# Design review: a minibinder for a Blautia OmpR/PhoB-type domain

Target, from an OmpR/PhoB-type domain-containing protein of Blautia sp. An249: MTITDEEDSVLKRVLDVLAVEPRVMQQPGKENMVLYFPELTIYLSRHQVFLEGKEVFLTNLEFGVLLYLAQCPRHVFTKRQIQEAVWKRETESYENAVQCIISGLRKKLKQYSNKEYIRTVRGVGYKFEIPEA

Starting binder, 87 residues: GIDIDRIIDNGFRKYRKEIQEFIRRFKRDNGGGRPSEQEIEELALESFFFVFEVLEEELDFDALDDDEIDEIYDRFRERFLRLYEEN

Predicted starting complex, target first:
Amino acid sequence: MTITDEEDSVLKRVLDVLAVEPRVMQQPGKENMVLYFPELTIYLSRHQVFLEGKEVFLTNLEFGVLLYLAQCPRHVFTKRQIQEAVWKRETESYENAVQCIISGLRKKLKQYSNKEYIRTVRGVGYKFEIPEA
Amino acid sequence: GIDIDRIIDNGFRKYRKEIQEFIRRFKRDNGGGRPSEQEIEELALESFFFVFEVLEEELDFDALDDDEIDEIYDRFRERFLRLYEEN
């Protein structure tokens, strides 16, 4: 019985994370925004990413992270900043899950390009950087 | 070293009912059709957060490098796909 109560609490936290819409996408006036980079295009309202002319299918959380980082290229964001931008704040216990989201995001981008768009800055965080040719 | 497979297996054992319910609900909503790779990846990530609860209790994520994180998620994904096929 007490184990059931604890399991219900974890389930609620997980469901809260899964119900997240990235905060950038909740801001008025940004629904039609498109981010253009060499070889990479991000359509905000369509939840679509194209790399080398091909659509890259991302999870909602992966898309949110990519979008957040890509809005400020070369700016290094901490795990906490990324978590706060992408998830509800009451789910702060998932800050370290950002590393796993980045891993999945990188893997999917690598299916279409050998270039590295997401850089780890060890001990600081992550940044979006347009690779040099 | 760290026994990542044991930790992941413990996570699946602890939250098996929750993960199975996610899979079974997904299959019901999909009507027996063949899901896209993207749909399976979304379900896997949703299910990952249950196993992540156990992983974070046992691992210092600040000490892990990118390759170690990749390995953890890859091993999780392999286990998830087996459970998916069983249900």

The site centered on the target helix running through N96, C100 and K107. The binder's second helix lay against target T59, L61, W87 and Y94, while the following loop and third helix reached target Q99, K79, R106 and R122. Binder helices 1 and 2 also touched the target's N-terminal region. All structures and binding effects here came from computation, not measurement.

## 1. E42D, F61M, D62K

The predicted effect was strongly negative, and the candidate had no reliable pose. Binder E42 had hydrogen-bonded to the backbone of target N60, and binder F61 had rested on target N96 and Q99. D62K put a positive charge where a salt bridge to target K79 had been, plausibly causing repulsion.

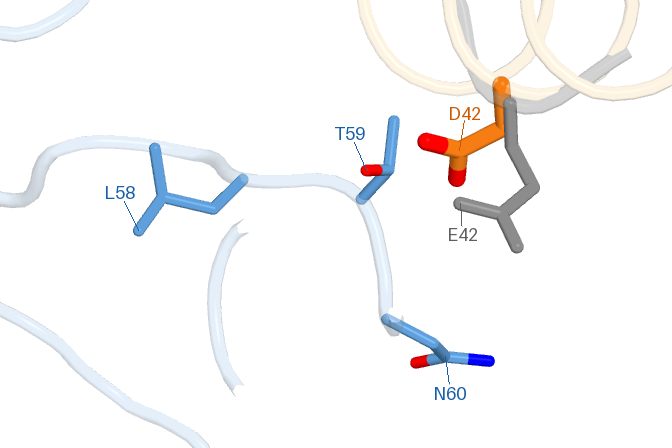
E42D overlaid on the parent's pose near target T59 and N60, with the old side chain gray, the new one orange and target residues blue. In every panel, a dashed line is a polar contact in that particular model; the discussion ignores those that don't recur across predictions.

## 2. E18D, E42N, F49M

Together these had a negative predicted effect. Binder N42 kept the bond to target N60, and D18 no longer sat near like-charged target E7. However, binder M49 touched only target W87 and A97, where phenylalanine had reached V14, V17, L61, W87 and Y94. The pose shifted, loosening contact with the target's N-terminal region.

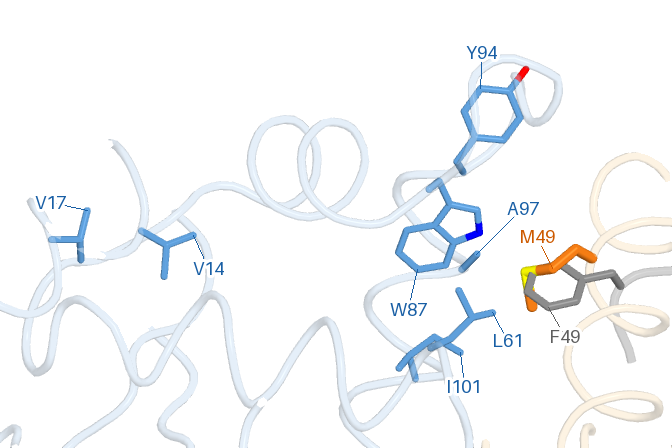
F49M among target V14, L61, W87, Y94 and A97.

## 3. K14L, F61L, I69V

This candidate's predicted effect was sharply negative, with no dependable placement. Binder K14 had only grazed target E7, but F61 and I69 had both leaned on target Q99. Shrinking both together may have left that surface poorly covered.

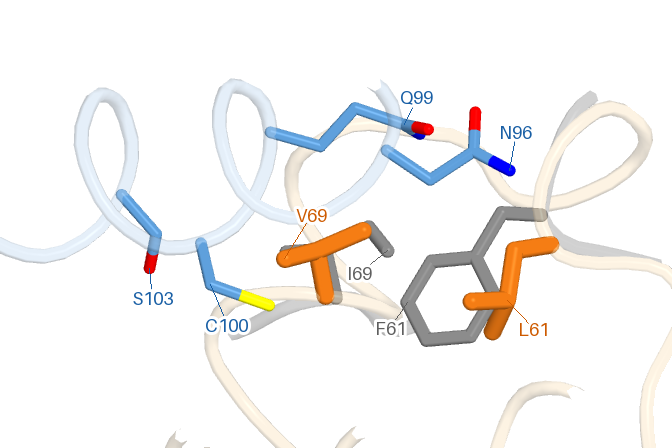
F61L and I69V overlaid on the parent's pose, by target N96, Q99 and C100.

## 4. Q38I, F49Y, F52W, D74Q

The predicted effect was heavily negative, and docking became uncertain. The mutations removed the binder groups that had hydrogen-bonded to the backbone of target L58 and paired with target K107. The larger aromatics at binder 49 and 52 may also have crowded target Y94.

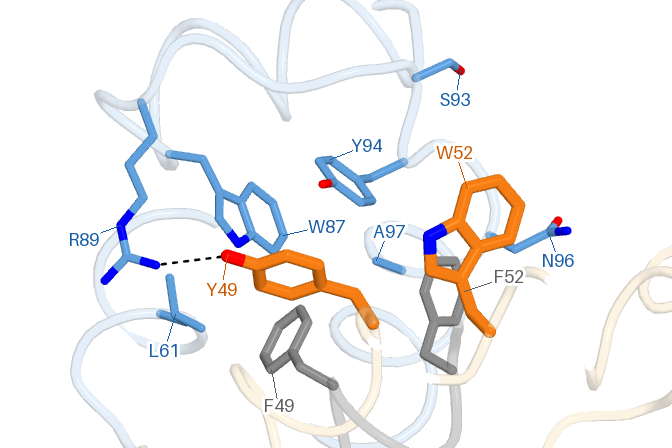
F49Y and F52W near target W87, Y94 and A97.

## 5. F22N, E41I, L45R

A large negative effect was predicted, without a settled pose. Binder F22 had touched target L18, and E41 had touched target K108. Binder L45 had nestled among target T59, L61 and I101, a largely nonpolar spot that probably accommodates a charged arginine badly.

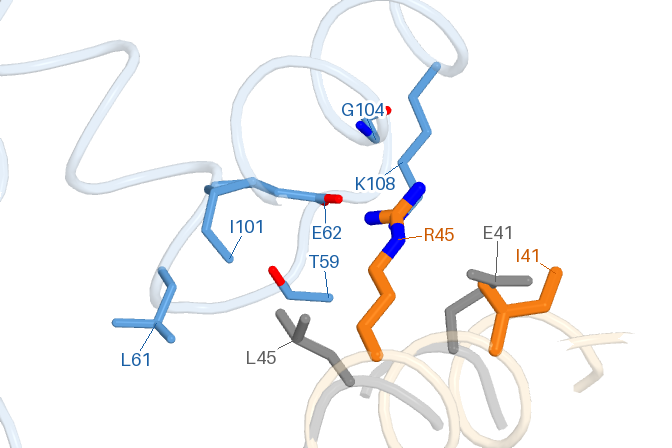
L45R and E41I overlaid on the parent's pose, near target L61, I101 and K108.

## 6. F22Y, F50A, F61V, D62H

The predicted effect was very negative, leaving the binder's position unresolved. F50A removed a ring that had covered target V10, L11 and V14, while F22Y added a hydroxyl near target L18. The binder loop lost both its aromatic against target Q99 and its negative charge beside K79.

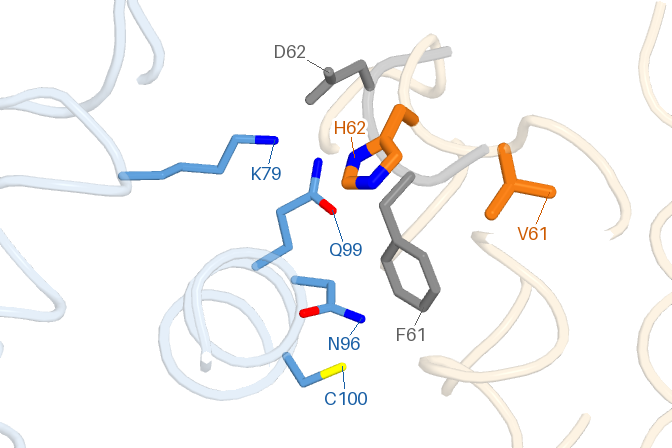
F61V and D62H near target K79, N96 and Q99.

## 7. E56I, D62Q, D66K, I69Y

No trustworthy pose emerged for this candidate, whose predicted effect was strongly negative. The replaced binder acids had bonded to target N96, K79, R106 and T120. Binder K66 would probably repel target R106, and Y69 added bulk where isoleucine had met target Q99 and C100.

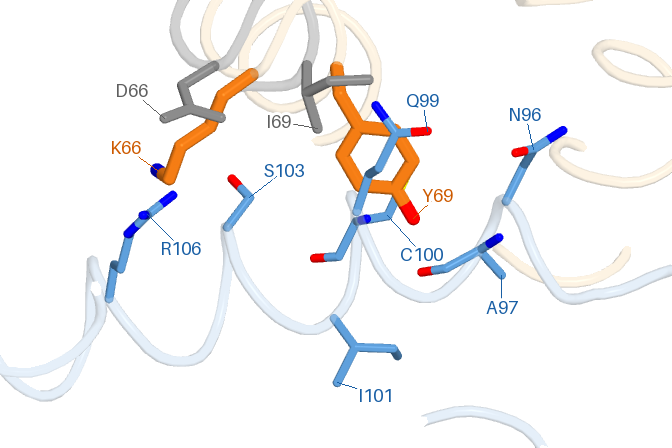
I69Y and D66K overlaid on the parent's pose, near target Q99, C100 and R106.

## 8. Q38F, E42S, F52L, D62Q

The predicted effect was negative by a wide margin, with no credible pose. Binder Q38 and E42 had bonded to the target backbone at L58 and N60; phenylalanine cannot form such a bond, and serine may be too short. The binder also lost its ring against target Y94 and its charge pairing with K79.

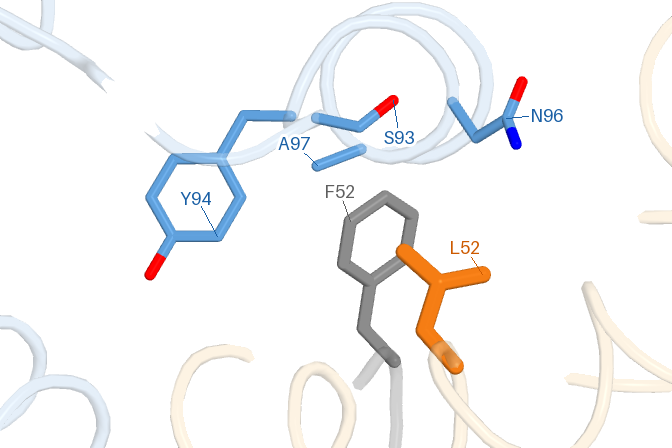
F52L beside target Y94, N96 and A97.

## 9. E42Q, F48L, I72L

The predicted effect was strongly positive, and this candidate became the parent sequence. Binder Q42 still touched target T59 but lost the N60 hydrogen bond, L48 stayed on target C100, and L72 made no stable contact. Elsewhere, binder E21, R25 and F52 gained target L11, L15 and C100, respectively, while the bonds to target L58 and R13 disappeared. These mixed changes did not clearly explain the gain.

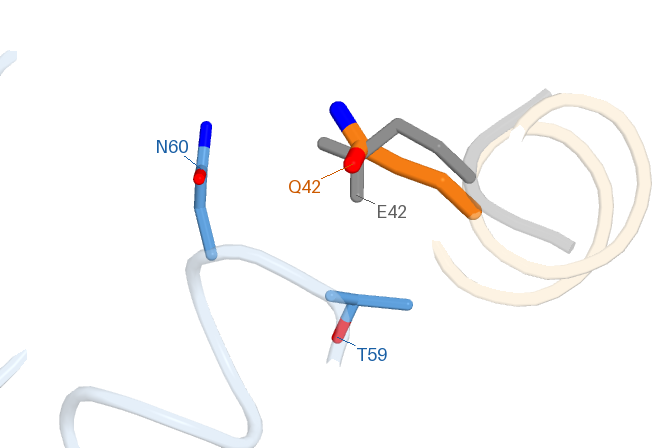
E42Q beside target T59 and N60.

## 10. E56F, I69T, D70R, D74W

Against the new parent, the predicted effect was severely negative, and the pose was uncertain. Binder E56, D70 and D74 had supplied polar partners for target N96, S103 and K107. Losing them, while making binder 69 polar against target C100, probably undermined binding along this target helix.

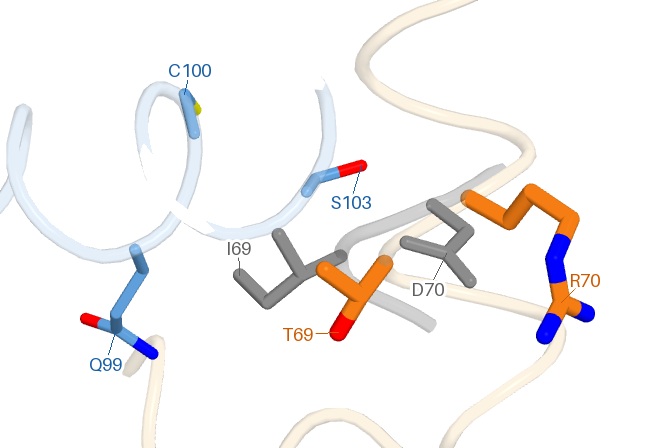
I69T and D70R overlaid on the parent's pose, near target Q99, C100 and S103.

## 11. E21A, E46D, F49M, F52Q

These mutations carried a large negative predicted effect. Binder A21 scarcely reached target L11, though D46 kept target L18. Binder M49 lost target V17, L61 and A97. Binder Q52 traded target N96 and C100 for Y94 and a hydrogen bond to the S93 backbone, perhaps a poor exchange for nonpolar packing.

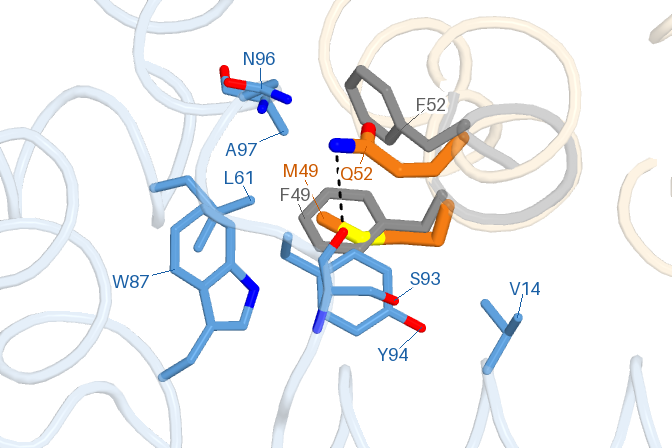
F49M and F52Q near target W87, S93, Y94 and A97.

## 12. F22L, F49H, F61D, L64Q

The predicted effect was strongly negative, with no convincing placement. Binder F22 had covered target L15 and L18, while L64 had been peripheral. Polar replacements for binder F49, beside target W87, and F61, on target N96 and Q99, likely weakened packing at both ends of the site.

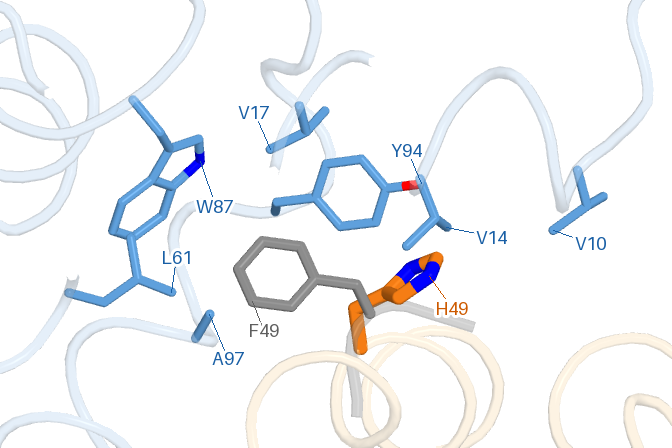
F49H overlaid on the parent's pose, among target V14, L61, W87 and Y94.

## 13. Y15R, F49S, E56G, D62Q

Here the predicted effect was deeply negative. The pose shifted, and small, polar binder S49 retained only target Y94. Binder R15 lost target V10, G56 lost the hydrogen bond to target N96, and Q62 merely brushed target K79 without a salt bridge.

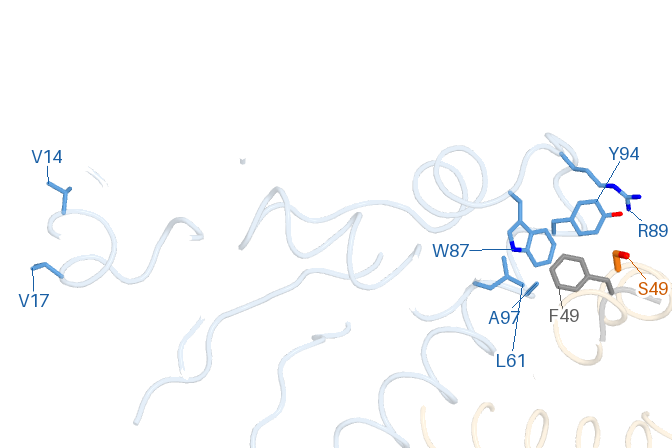
F49S near target L61, W87 and Y94.

## 14. F22L, R25D, F49M, F50I

The predicted effect was roughly neutral, so the parent sequence stayed. Binder L22 moved to target L11, D25 lost target L15, and I50 kept target L11 and V14. Binder M49 lay against target V14, L18, W87 and Y94. Aliphatic side chains apparently could substitute for these aromatics.

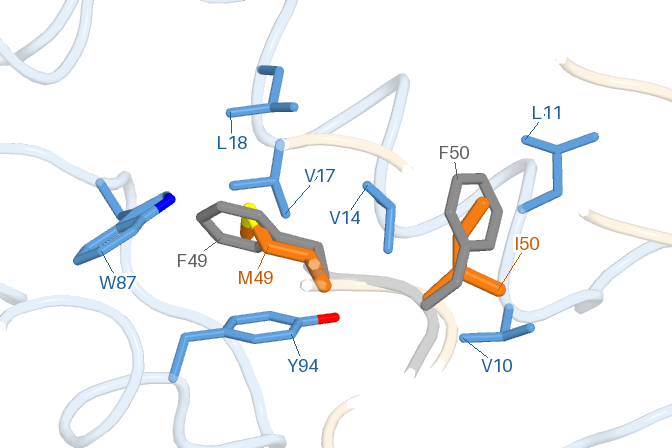
F49M and F50I near target L11, V14, W87 and Y94.

## 15. R25Y, Q38M, D66E

A strongly negative effect was predicted. Binder M38 spread from target F57 to L58, T59 and K108, and E66 preserved the bonds to target R106 and T120. Binder Y25 lost target L15, and I69 lost target C100, but these modest losses did not account for so large a drop.

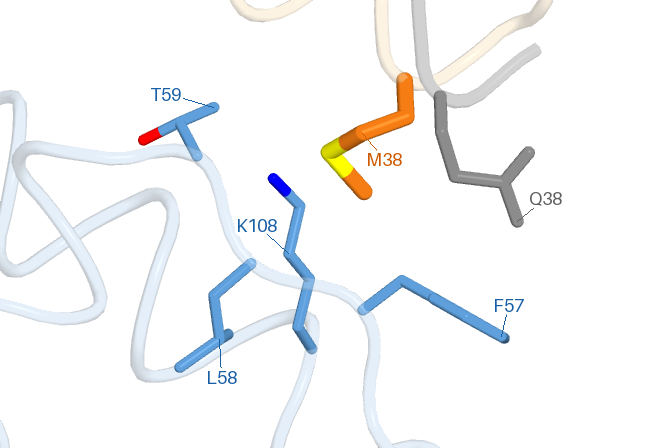
Q38M among target F57, L58, T59 and K108.

## 16. E18K, Q38R, E41R

The predicted effect was very negative, and no pose could be trusted. Binder E18 had touched target V10, Q38 had rested on target F57, and E41 had skimmed target K108. All became basic, and the arginines may have been repelled by that lysine.

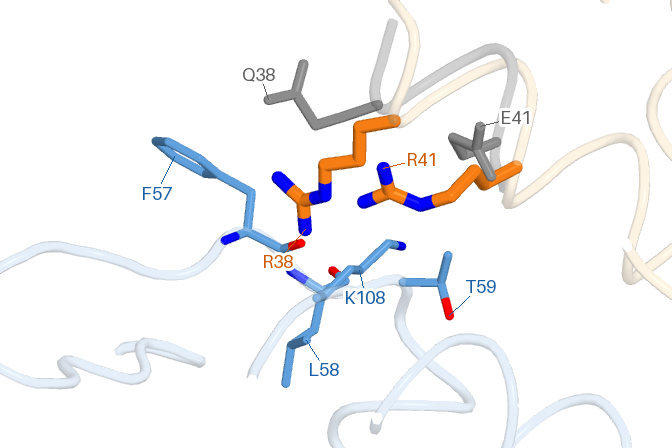
Q38R and E41R overlaid on the parent's pose, near target F57 and K108.

## 17. N30K, F49M, F52M, I69V

This combination had a positive predicted effect and became the parent sequence. Binder K30 made no lasting contact. Binder M49 held target W87, Y94 and A97, M52 held target N96 and A97, and V69 kept target Q99 and C100. Binder Q42 gained a hydrogen bond to the target N60 backbone, while helix 1 lost contacts with target V10, L11 and L15. Flexible methionines may have helped the second helix settle, though no mutation was tested alone.

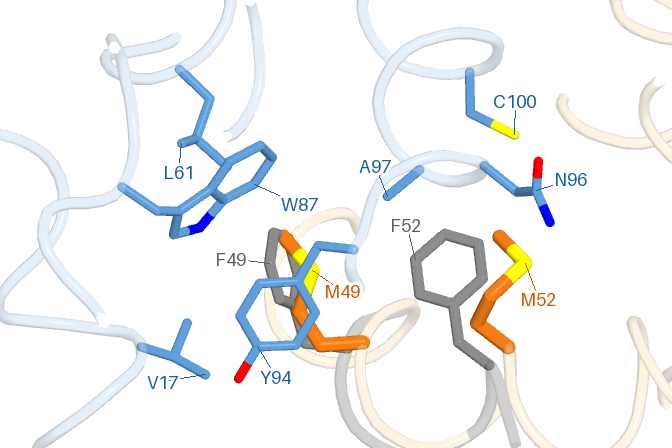
F49M and F52M near target W87, Y94, N96 and A97.

## 18. E53G, D65E, E86A

The predicted effect was essentially neutral, and these mutations were not kept. Binder positions 53 and 86 had no stable target contact before or after. Binder E65 formed a salt bridge with target R122, which aspartate had only grazed, while M49 lost target A97.

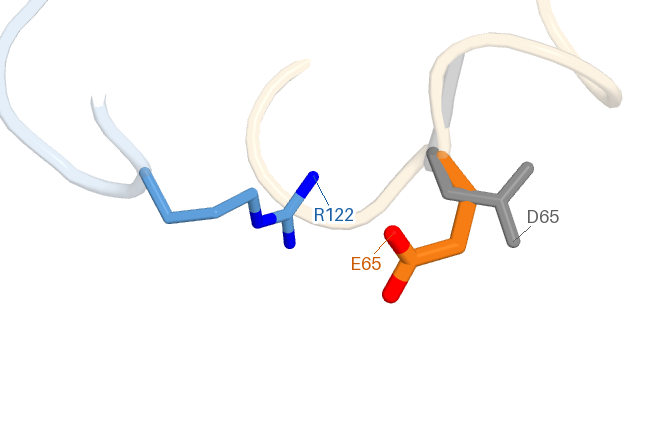
D65E beside target R122.

## What the predictions favor

The best design was candidate 17, carrying N30K, E42Q, F48L, F49M, F52M, I69V and I72L. Its modelled interface was confident, and its predicted binding far surpassed the starting binder's.

Final sequence: GIDIDRIIDNGFRKYRKEIQEFIRRFKRDKGGGRPSEQEIEQLALESLMFVMEVLEEELDFDALDDDEVDELYDRFRERFLRLYEEN

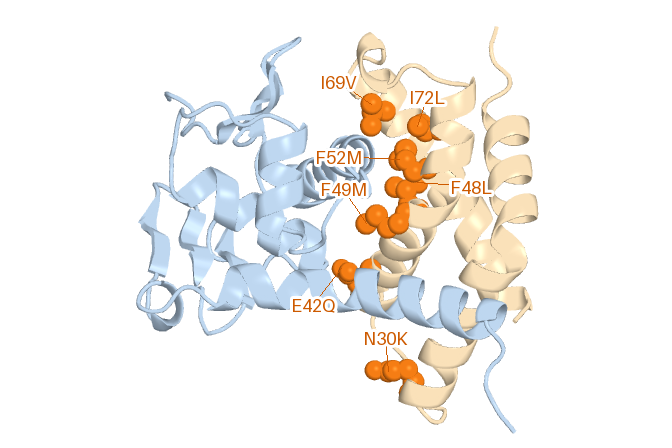
The final complex, with the target pale blue, the binder pale orange and side chains changed from the start as orange spheres.

The predictions favored a nonpolar core: binder L45 against target L61 and I101, L48 and V69 against target C100, and M49 and M52 along target W87, Y94, N96 and A97. Aromatics were unnecessary at binder 48, 49 and 52, although F49M and I69V also appeared in poorer candidates, so context mattered. Every candidate replacing binder F61, which lay on target N96 and Q99, lost a reliable pose.

Around that core, the predictions favored binder glutamines at 38, against target F57 and L58, and at 42, bonding to the target N60 and L61 backbone. They also favored binder acids facing basic or polar target residues: E41 with K108, E56 with N96, D62 with K79, D66 with R106 and T120, D70 with S103, and D74 with K107. The target's N-terminal region appeared dispensable.

Because mutations came in groups, individual effects remained inferences. The patterns argued against polar or charged residues in the core, larger rings at binder 52 or 69, shorter side chains at binder 42, and neutralizing or reversing the binder acids that face the target's lysines and arginines.